Our target is a DUF2283 domain-containing protein from Planctomycetota.

Its sequence is: MKTIKILEKKENLDWDYDEDADVLYISIGEPTKAVSVDVGEGVIVRYSEEKGEVVGLTIIGVKEKTLSAIREKS

We start from this antibody Fv, with its heavy chain (HC) and light chain (LC) each numbered sequentially: VH: EVQLVESGGGLVQPGGSLRLSCAASGYTFRYYLTHWVRQAPGKGLEWIGGILPYNGRIIFSPKFKGRFTISADTSKNTAYLQMNSLRAEDTAVYYCARLDFQTPEDYWGQGTLVTVSS VL: DIQMTQSPSSLSASVGDRVTITCRASSSKHIKYVHWYQQKPGKAPKLLIYSASIKQSGVPSRFSGSRSGTDFTLTISSLQPEDFATYYCQQRRSPGTFGQGTKVEIK

The two are predicted to dock like this:
């Protein structure tokens, strides 16, 4: 079984927050072939089958999640 | 497998209204933007807008804001395009699509024809 | 809003020709993910090139894409009969936009 690399390299991190959709995109390295893996709770992992590594994250509802969590604690 | 199926197209009079449906399957509908794109006969592709059902956020091309509205029903895995005050220039094939931002995953429906004619 | 200006609007070419289509973004912001589509009559568009230069699975080696700043190029190195179609560039950062299209016709 091939070992899957997850966040082992922290170089070339970039992010883009789409305010209209409330979606945070995090990318690791240059754009490459990847597939989407739904890991629950509005988090989608971008996985490169060729490289055997995670190359990005998509976090849906970042502001909404944050507000909900803060309100739940108050 | 990921599928999107448009329905609700047809012939409508100028000034009329029509609601298109986009039934999605094979993925977690609420986590992905559903886009609406149209193509008039012999013309290019034109993005109308999209919806992210997870949070209800709707994104419109400025051209279509006002006459068109977008909604979704997550219990039915369906997105809707409501078109009002239709004009002849709205005659087009209307597609729904899941167009992922960070991956080459790209899924289109077959399209549904809307004809606006007297 | 990012405008995608595509040229030419149409071209005529023979089988075996090298074909080049260009697309210019109106802004350098958020253009990391500019794509190329192929569309044949009566069909939905098909993604051909992802993020300027990454070929989709099953896309022939004769197709390539490149980027220089805000300029994007689709090249078909040796045109084949099945390549006569309309090609579009697209950026997907909200709001998404398409280029106007380039129809590639047989000479």
């Amino acid at each position: 079984m091939k070992t899957i690399k997850i966040l082992e390299k922290k170089e070339n991190l970039d992010w883009d927050y789409d305010e209209d959709a409330d979606v945070l995109y995090i990318s690791i390295g240059e754009p490459t072939k990847a597939v989407s893996v739904d890991v629950g709770e509005g988090v989608i992992v971008r996985y490169s089958e060729e490289k055997g590594e995670v190359v990005g994250l998509t976090i849906i509802g970042v502001k909404e999640k944050t507000l909900s969590a803060i309100r739940e604690k108050s | 497998e990921v599928q999107l199926v448009e329905s609700g197209g047809g012939l409508v009079q100028p000034g009329g209204s029509l609601r298109l449906s986009c039934a999605a399957s094979g993925y977690t509908f609420r986590y992905y933007l559903t886009h609406w794109v149209r193509q008039a006969p012999g013309k290019g592709l034109e993005w109308i807008g999209g919806i992210l059902p997870y949070n209800g956020r709707i994104i419109f091309s400025p051209k279509f804001k006002g006459r068109f509205t977008i909604s979704a029903d997550t219990s039915k895995n369906t997105a809707y395009l409501q078109m009002n005050s239709l004009r002849a220039e709205d005659t087009a094939v209307y597609y729904c699509a899941r167009l992922d931002f960070q991956t080459p995953e790209d899924y289109w429906g077959q399209g549904t024809l809307v004809t606006v004619s007297s | 809003d990012i405008q995608m200006t595509q040229s030419p609007s149409s071209l005529s070419a023979s089988v075996g020709d090298r074909v080049t289509i260009t697309c210019r973004a109106s802004s350098s912001k958020h253009i990391k993910y500019v794509h190329w589509y192929q569309q044949k009559p009566g069909k939905a568009p098909k993604l051909l090139i992802y993020s300027a230069s990454i070929k989709q699975s099953g896309v022939p080696s004769r197709f390539s894409g490149s980027r220089s700043g805000t300029d994007f190029t689709l090249t078909i190195s040796s045109l084949q009969p099945e390549d006569f179609a309309t090609y579009y560039c697209q950026q997907r950062r909200s709001p998404g936009t398409f280029g106007q299209g380039t129809k590639v016709e047989i000479k």

Every structure and binding effect here is computed rather than measured, and any of them could be mistaken.

## Candidate 1: LC Lys32Arg

In the starting design, our current lead, LC Lys32 of CDR-L1 forms a salt bridge with target Asp14 and rests against target Pro31. At first look, arginine seems neutral for predicted binding. It keeps the Pro31 contact but trades the bridge for a hydrogen bond to the backbone of target Gly29, perhaps an even exchange.

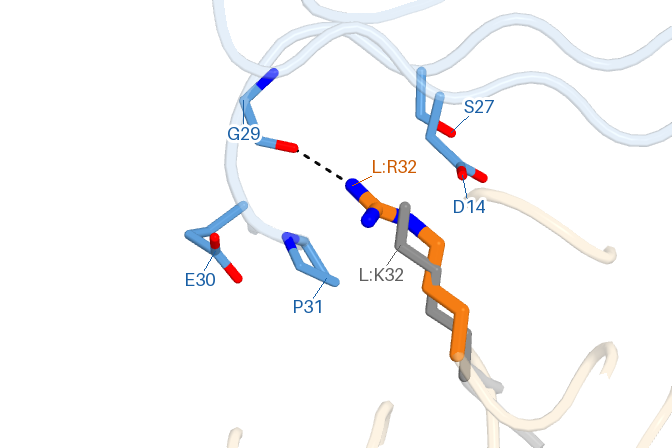
LC Lys32Arg near target Asp14, Gly29 and Pro31, with the old side chain gray, the new one orange and target residues blue. Throughout, dashed lines are the polar contacts of just the one model drawn; a bond that most other predictions lack is treated as absent in the text.

## Candidate 2: LC Ser94Thr

LC Ser94, in CDR-L3, hydrogen-bonds to target Asp18. With threonine, the antibody is predicted to bind no differently. The hydroxyl and its bond survive, which probably explains the tie, although LC Ile54 slips off target Pro31.

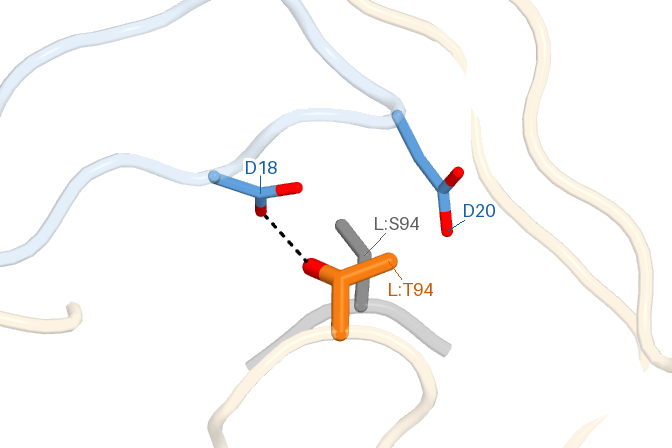
LC Ser94Thr beside target Asp18 and Asp20.

## Candidate 3: HC Leu52Tyr

In CDR-H2, HC Leu52 lies against target Ala21 and Ile60. The tyrosine variant's predicted binding is on par with the current lead's. The ring keeps those neighbors, reaches target Val23 and hydrogen-bonds to target Tyr25. But HC Gln102 loses its bonds to target Thr58 and the Ile26 backbone, so gains and losses may cancel.

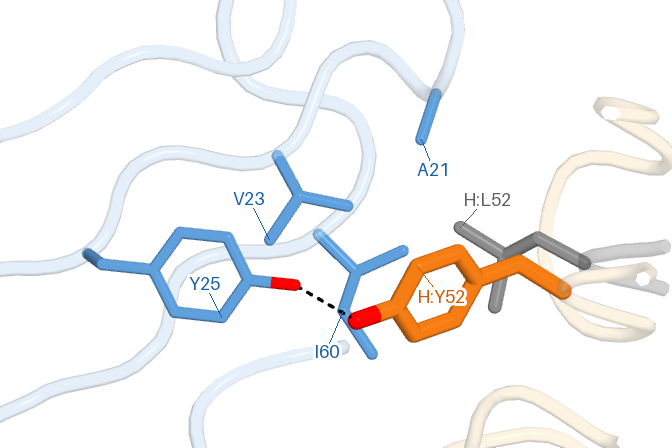
HC Leu52Tyr among target Ala21, Val23, Tyr25 and Ile60.

## Candidate 4: HC Asp106Ser

HC Asp106 belongs to CDR-H3 but has no lasting contact with the target. Serine appears to leave predicted binding alone. It makes no lasting contact either, so the charge we remove probably does little for the interface.

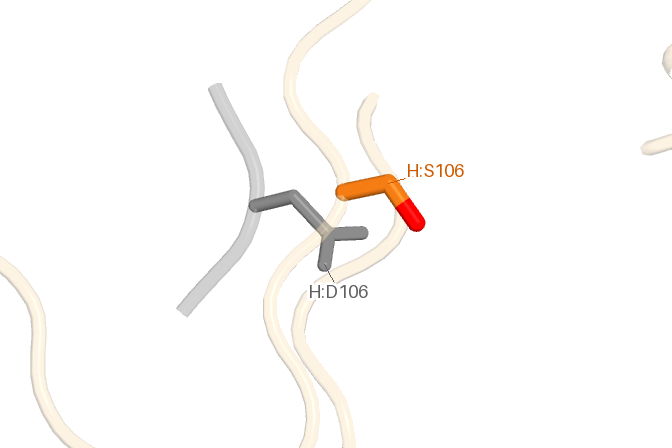
HC Asp106Ser, with no target residue near enough to draw.

## Candidate 5: HC Leu52Val

Back to HC Leu52, against target Ala21 and Ile60. Valine makes the antibody bind neither better nor worse in the model. It retains only Ile60, and HC Asn55 and HC Gln102 lose hydrogen bonds while the LC Ser94 backbone gains one to target Asp18. Taken with the tyrosine, this suggests a position that tolerates different sizes.

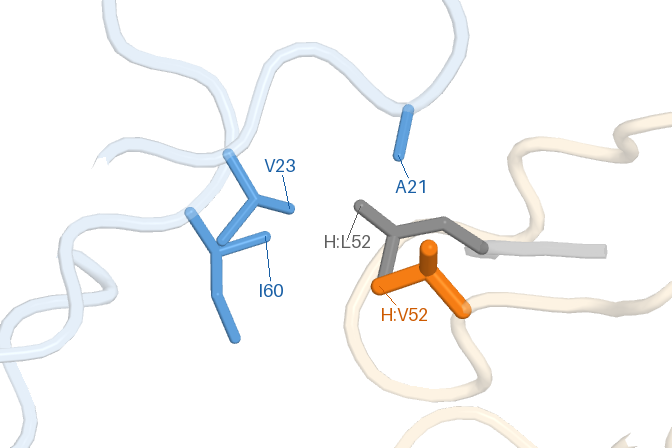
HC Leu52Val near target Ala21, Val23 and Ile60.

## Candidate 6: HC Ile59Gln

HC Ile59, also in CDR-H2, touches the target's loop residues Asp20 and Ala21. For the glutamine variant, expected binding matches the current lead's. The amide hydrogen-bonds to target Asp18 and the Asp20 contact stays, but Ala21 is released and HC Leu52 leaves target Ile60. A polar gain seems to offset lost nonpolar contact.

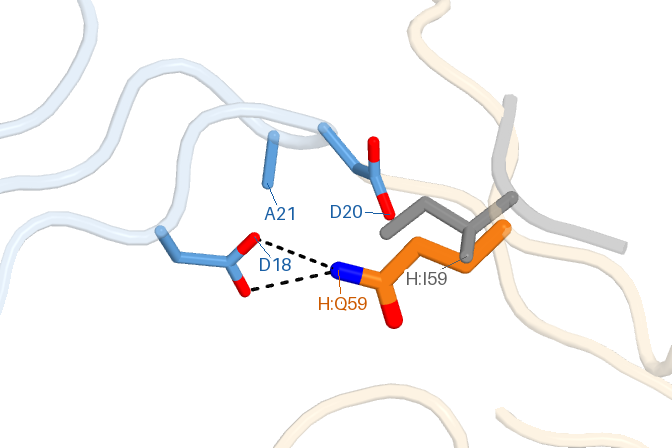
HC Ile59Gln beside target Asp18, Asp20 and Ala21.

## Candidate 7: LC Ser57Leu

LC Ser57, in CDR-L2, has no steady partner on the target. Leucine looks neutral for predicted binding. It finds no partner either, and a hydrophobic group presumably offers little without a surface to bury against.

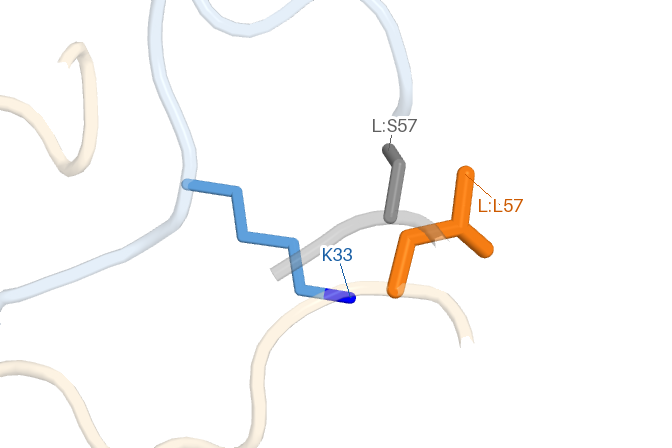
LC Ser57Leu with target Lys33.

## Candidate 8: HC Asp100Arg

Now we reverse a charge in CDR-H3, where HC Asp100 only grazes target Ser36 and Arg46. The antibody is predicted to bind about as before. Arginine leans on target Tyr25 but brings positive charge close to Arg46, while HC Gln102 loses its hold on Tyr25 and the target's Ile26 backbone. The new packing may compensate, and the aspartate has little to lose in this pose.

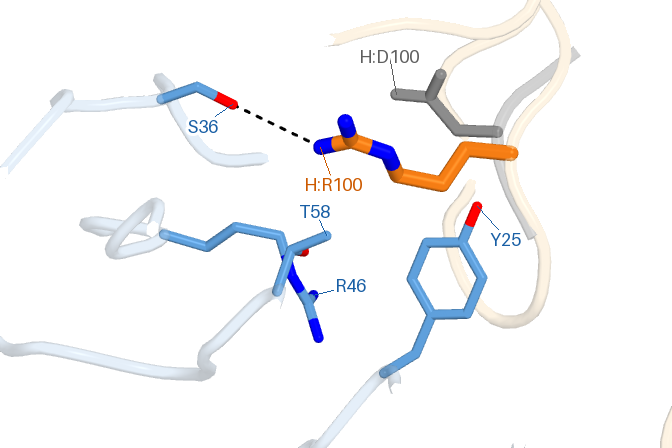
HC Asp100Arg near target Tyr25, Ser36 and Arg46, with the old binder overlaid on the new pose.

## Candidate 9: HC Thr28Asn

In CDR-H1, HC Thr28 hydrogen-bonds to target Asp38. The asparagine variant's computed binding is level with the current lead's. The bond disappears and nothing replaces it, suggesting that it contributes little.

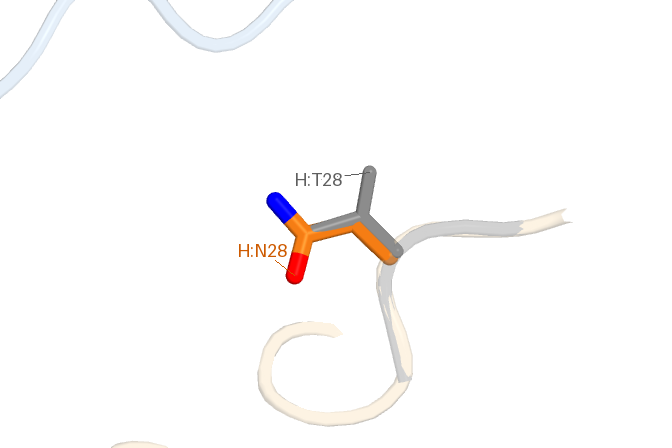
HC Thr28Asn, with the old binder overlaid on the new pose and no target residue close enough to draw.

## Candidate 10: HC Tyr31Val

Further along that loop, HC Tyr31 spreads across target Asp38, Gly42 and Ile60. Valine seems to help predicted binding, and this candidate becomes the current lead.

The smaller side chain settles against target Ile44. Now look at its neighbors: HC Arg30 gains a salt bridge with target Asp38, and HC Tyr32 meets target Ser36. HC Glu105 also reaches target Lys33, though some contacts elsewhere go, including HC Thr103 with target Ala34. Plausibly, valine suits the nonpolar Ile44, and removing the ring frees Asp38 for a charged partner.

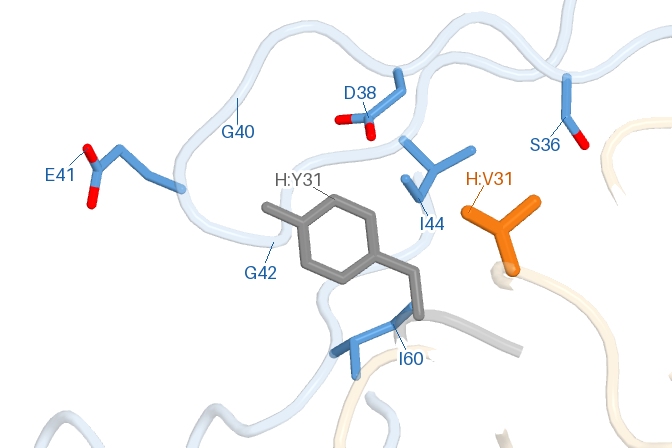
HC Tyr31Val among target Ser36, Asp38, Gly42, Ile44 and Ile60.

## Candidate 11: LC Arg93Gln

With HC Val31 in place, LC Arg93 of CDR-L3 forms a salt bridge with target Asp16 and hydrogen-bonds to the backbone of target Tyr17. Glutamine leaves the antibody's expected binding much the same. It holds neither contact, but LC Tyr33 picks up a hydrogen bond to Asp16, which may cover the loss.

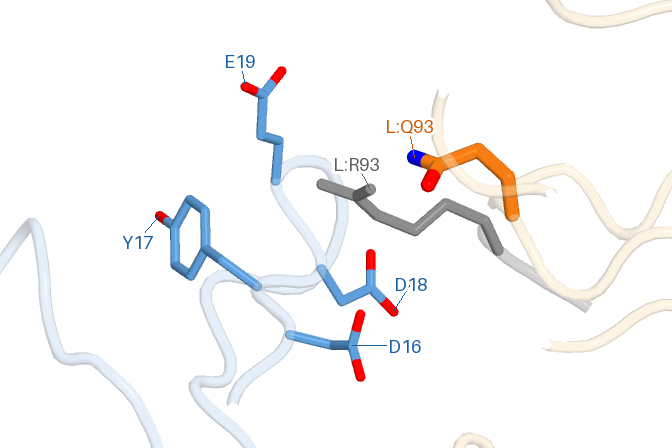
LC Arg93Gln beside target Asp16, Tyr17 and Asp18.

## Candidate 12: HC Phe101Tyr

In CDR-H3, HC Phe101 rests against target Asp16 and Tyr25. The tyrosine variant is predicted to bind as well as the current lead. It keeps both contacts and adds a hydrogen bond to Asp16, perhaps worth no more than the bonds to water it replaces.

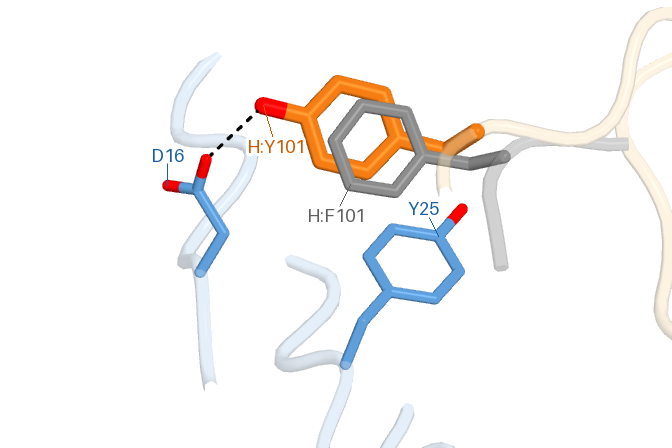
HC Phe101Tyr with target Asp16 and Tyr25.

## Candidate 13: HC Phe101Pro

We take the same HC Phe101, against target Asp16 and Tyr25, and try proline. This appears to strengthen predicted binding, so the current lead now carries both HC Val31 and HC Pro101.

Proline keeps only Tyr25. LC Tyr33 takes over the Asp16 contact and HC Gln102 gains packing against target Arg46, while HC Glu105 loses a bond to the target's Ala34 backbone. Proline restricts backbone motion, so it may steady the loop while leaving its neighbors room that neither aromatic ring allows.

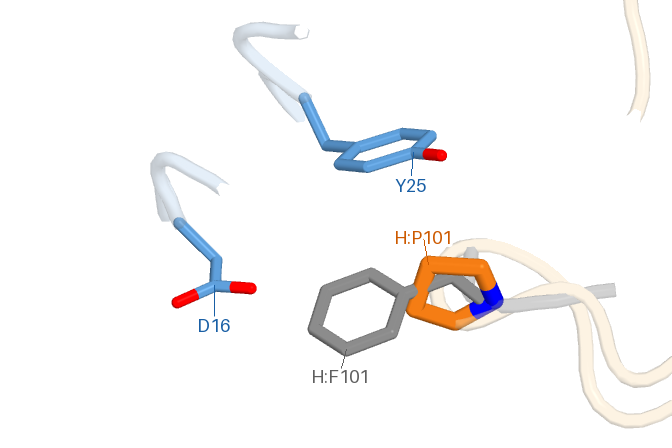
HC Phe101Pro with target Asp16 and Tyr25.

## Candidate 14: LC Ser94Arg

In the current lead, LC Ser94 touches and hydrogen-bonds to target Asp20. Arginine gives an antibody that binds no differently in the model. It forms a salt bridge with Asp20 and lies against target Asp18 too. Serine, threonine and arginine can all donate hydrogen bonds, which may be enough for this acidic patch.

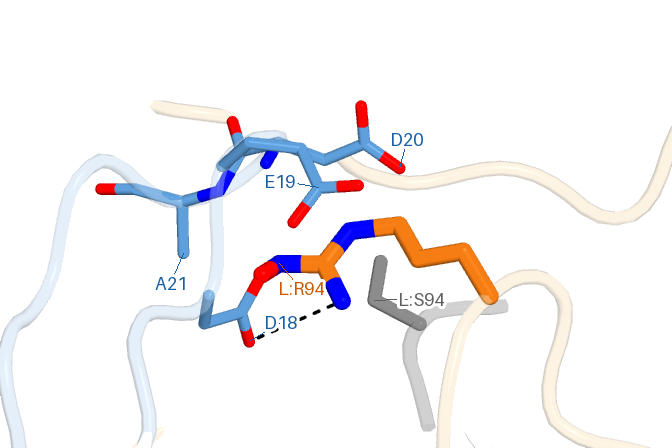
LC Ser94Arg near target Asp18 and Asp20.

## Candidate 15: LC Ile54Tyr

LC Ile54, in CDR-L2, sits against target Pro31. The tyrosine variant's predicted binding is weaker than the current lead's, so isoleucine stays. The ring still touches Pro31 and adds target Glu30, so the contacts alone don't explain the decline.

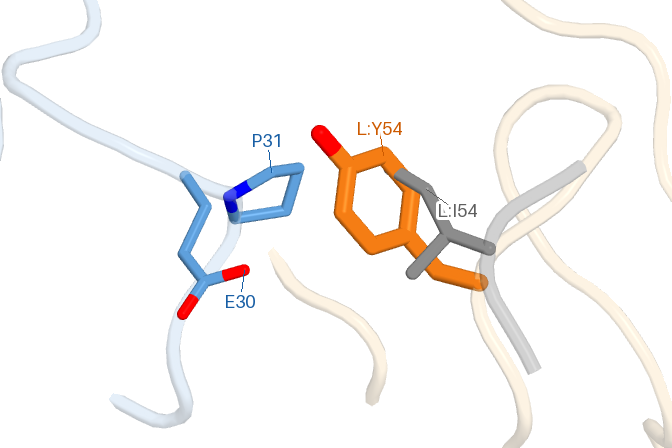
LC Ile54Tyr beside target Glu30 and Pro31.

## Candidate 16: HC Asp100Asn

HC Asp100 now forms a salt bridge with target Arg46. Asparagine seems to hurt predicted binding badly, and we keep the aspartate.

The amide is similar in size but uncharged, and it merely brushes target Ser36. The bridge is gone, as are the HC Asn55 contact with target Ile60 and the HC Gln102 bond to the target's Leu57 backbone. Why, then, is arginine tolerated in candidate 8? That comparison has no bridge to break, so the charge probably matters only once the pose pairs it with Arg46.

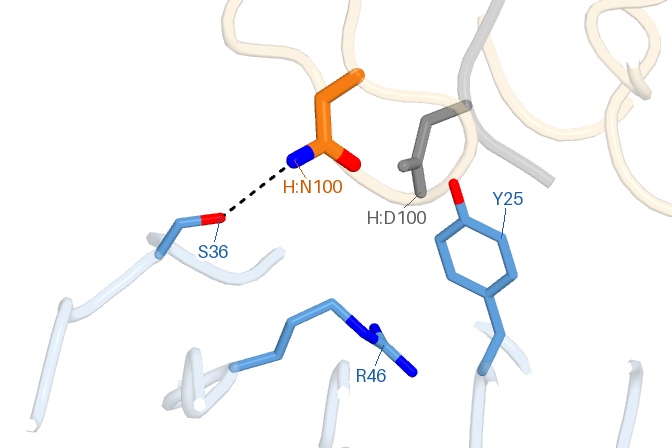
HC Asp100Asn near target Tyr25, Ser36 and Arg46.

## What this target wants

The best design overall is candidate 13, carrying HC Tyr31Val and HC Phe101Pro. It is predicted to bind far better than the start, with moderate confidence in the modelled interface.

Its sequence is: VH: EVQLVESGGGLVQPGGSLRLSCAASGYTFRVYLTHWVRQAPGKGLEWIGGILPYNGRIIFSPKFKGRFTISADTSKNTAYLQMNSLRAEDTAVYYCARLDPQTPEDYWGQGTLVTVSS VL: DIQMTQSPSSLSASVGDRVTITCRASSSKHIKYVHWYQQKPGKAPKLLIYSASIKQSGVPSRFSGSRSGTDFTLTISSLQPEDFATYYCQQRRSPGTFGQGTKVEIK

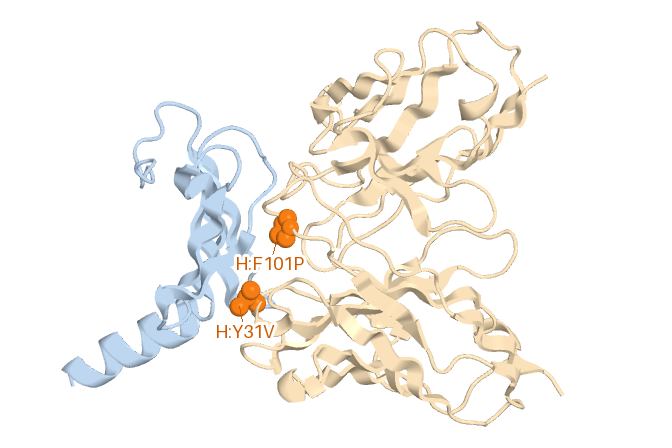
The final complex, with the target pale blue, the binder pale orange and the side chains that differ from the start as orange spheres.

The predictions favor compact, nonpolar side chains at two places: valine at HC 31, against target Ile44 and Ile60, and proline at HC 101, against target Tyr25. In this pose they also favor a negative charge at HC 100, facing target Arg46. Nearby, HC Gln102 hydrogen-bonds to target Arg46, Thr58 and strand backbone, though it is never itself substituted.

Around that center, basic residues meet the target's acids: HC Arg30 with Asp38, HC Arg57 with Asp22, LC Lys32 with Asp14 and LC Arg93 with Asp16. Those tested, LC 32 and LC 93, tolerate a change, as do HC 52, HC 59 and LC 94, where new contacts bring no predicted gain.

The predictions argue against aromatic rings at HC 31 and HC 101, against tyrosine in place of LC Ile54 and, above all, against neutralizing HC Asp100 once it pairs with target Arg46.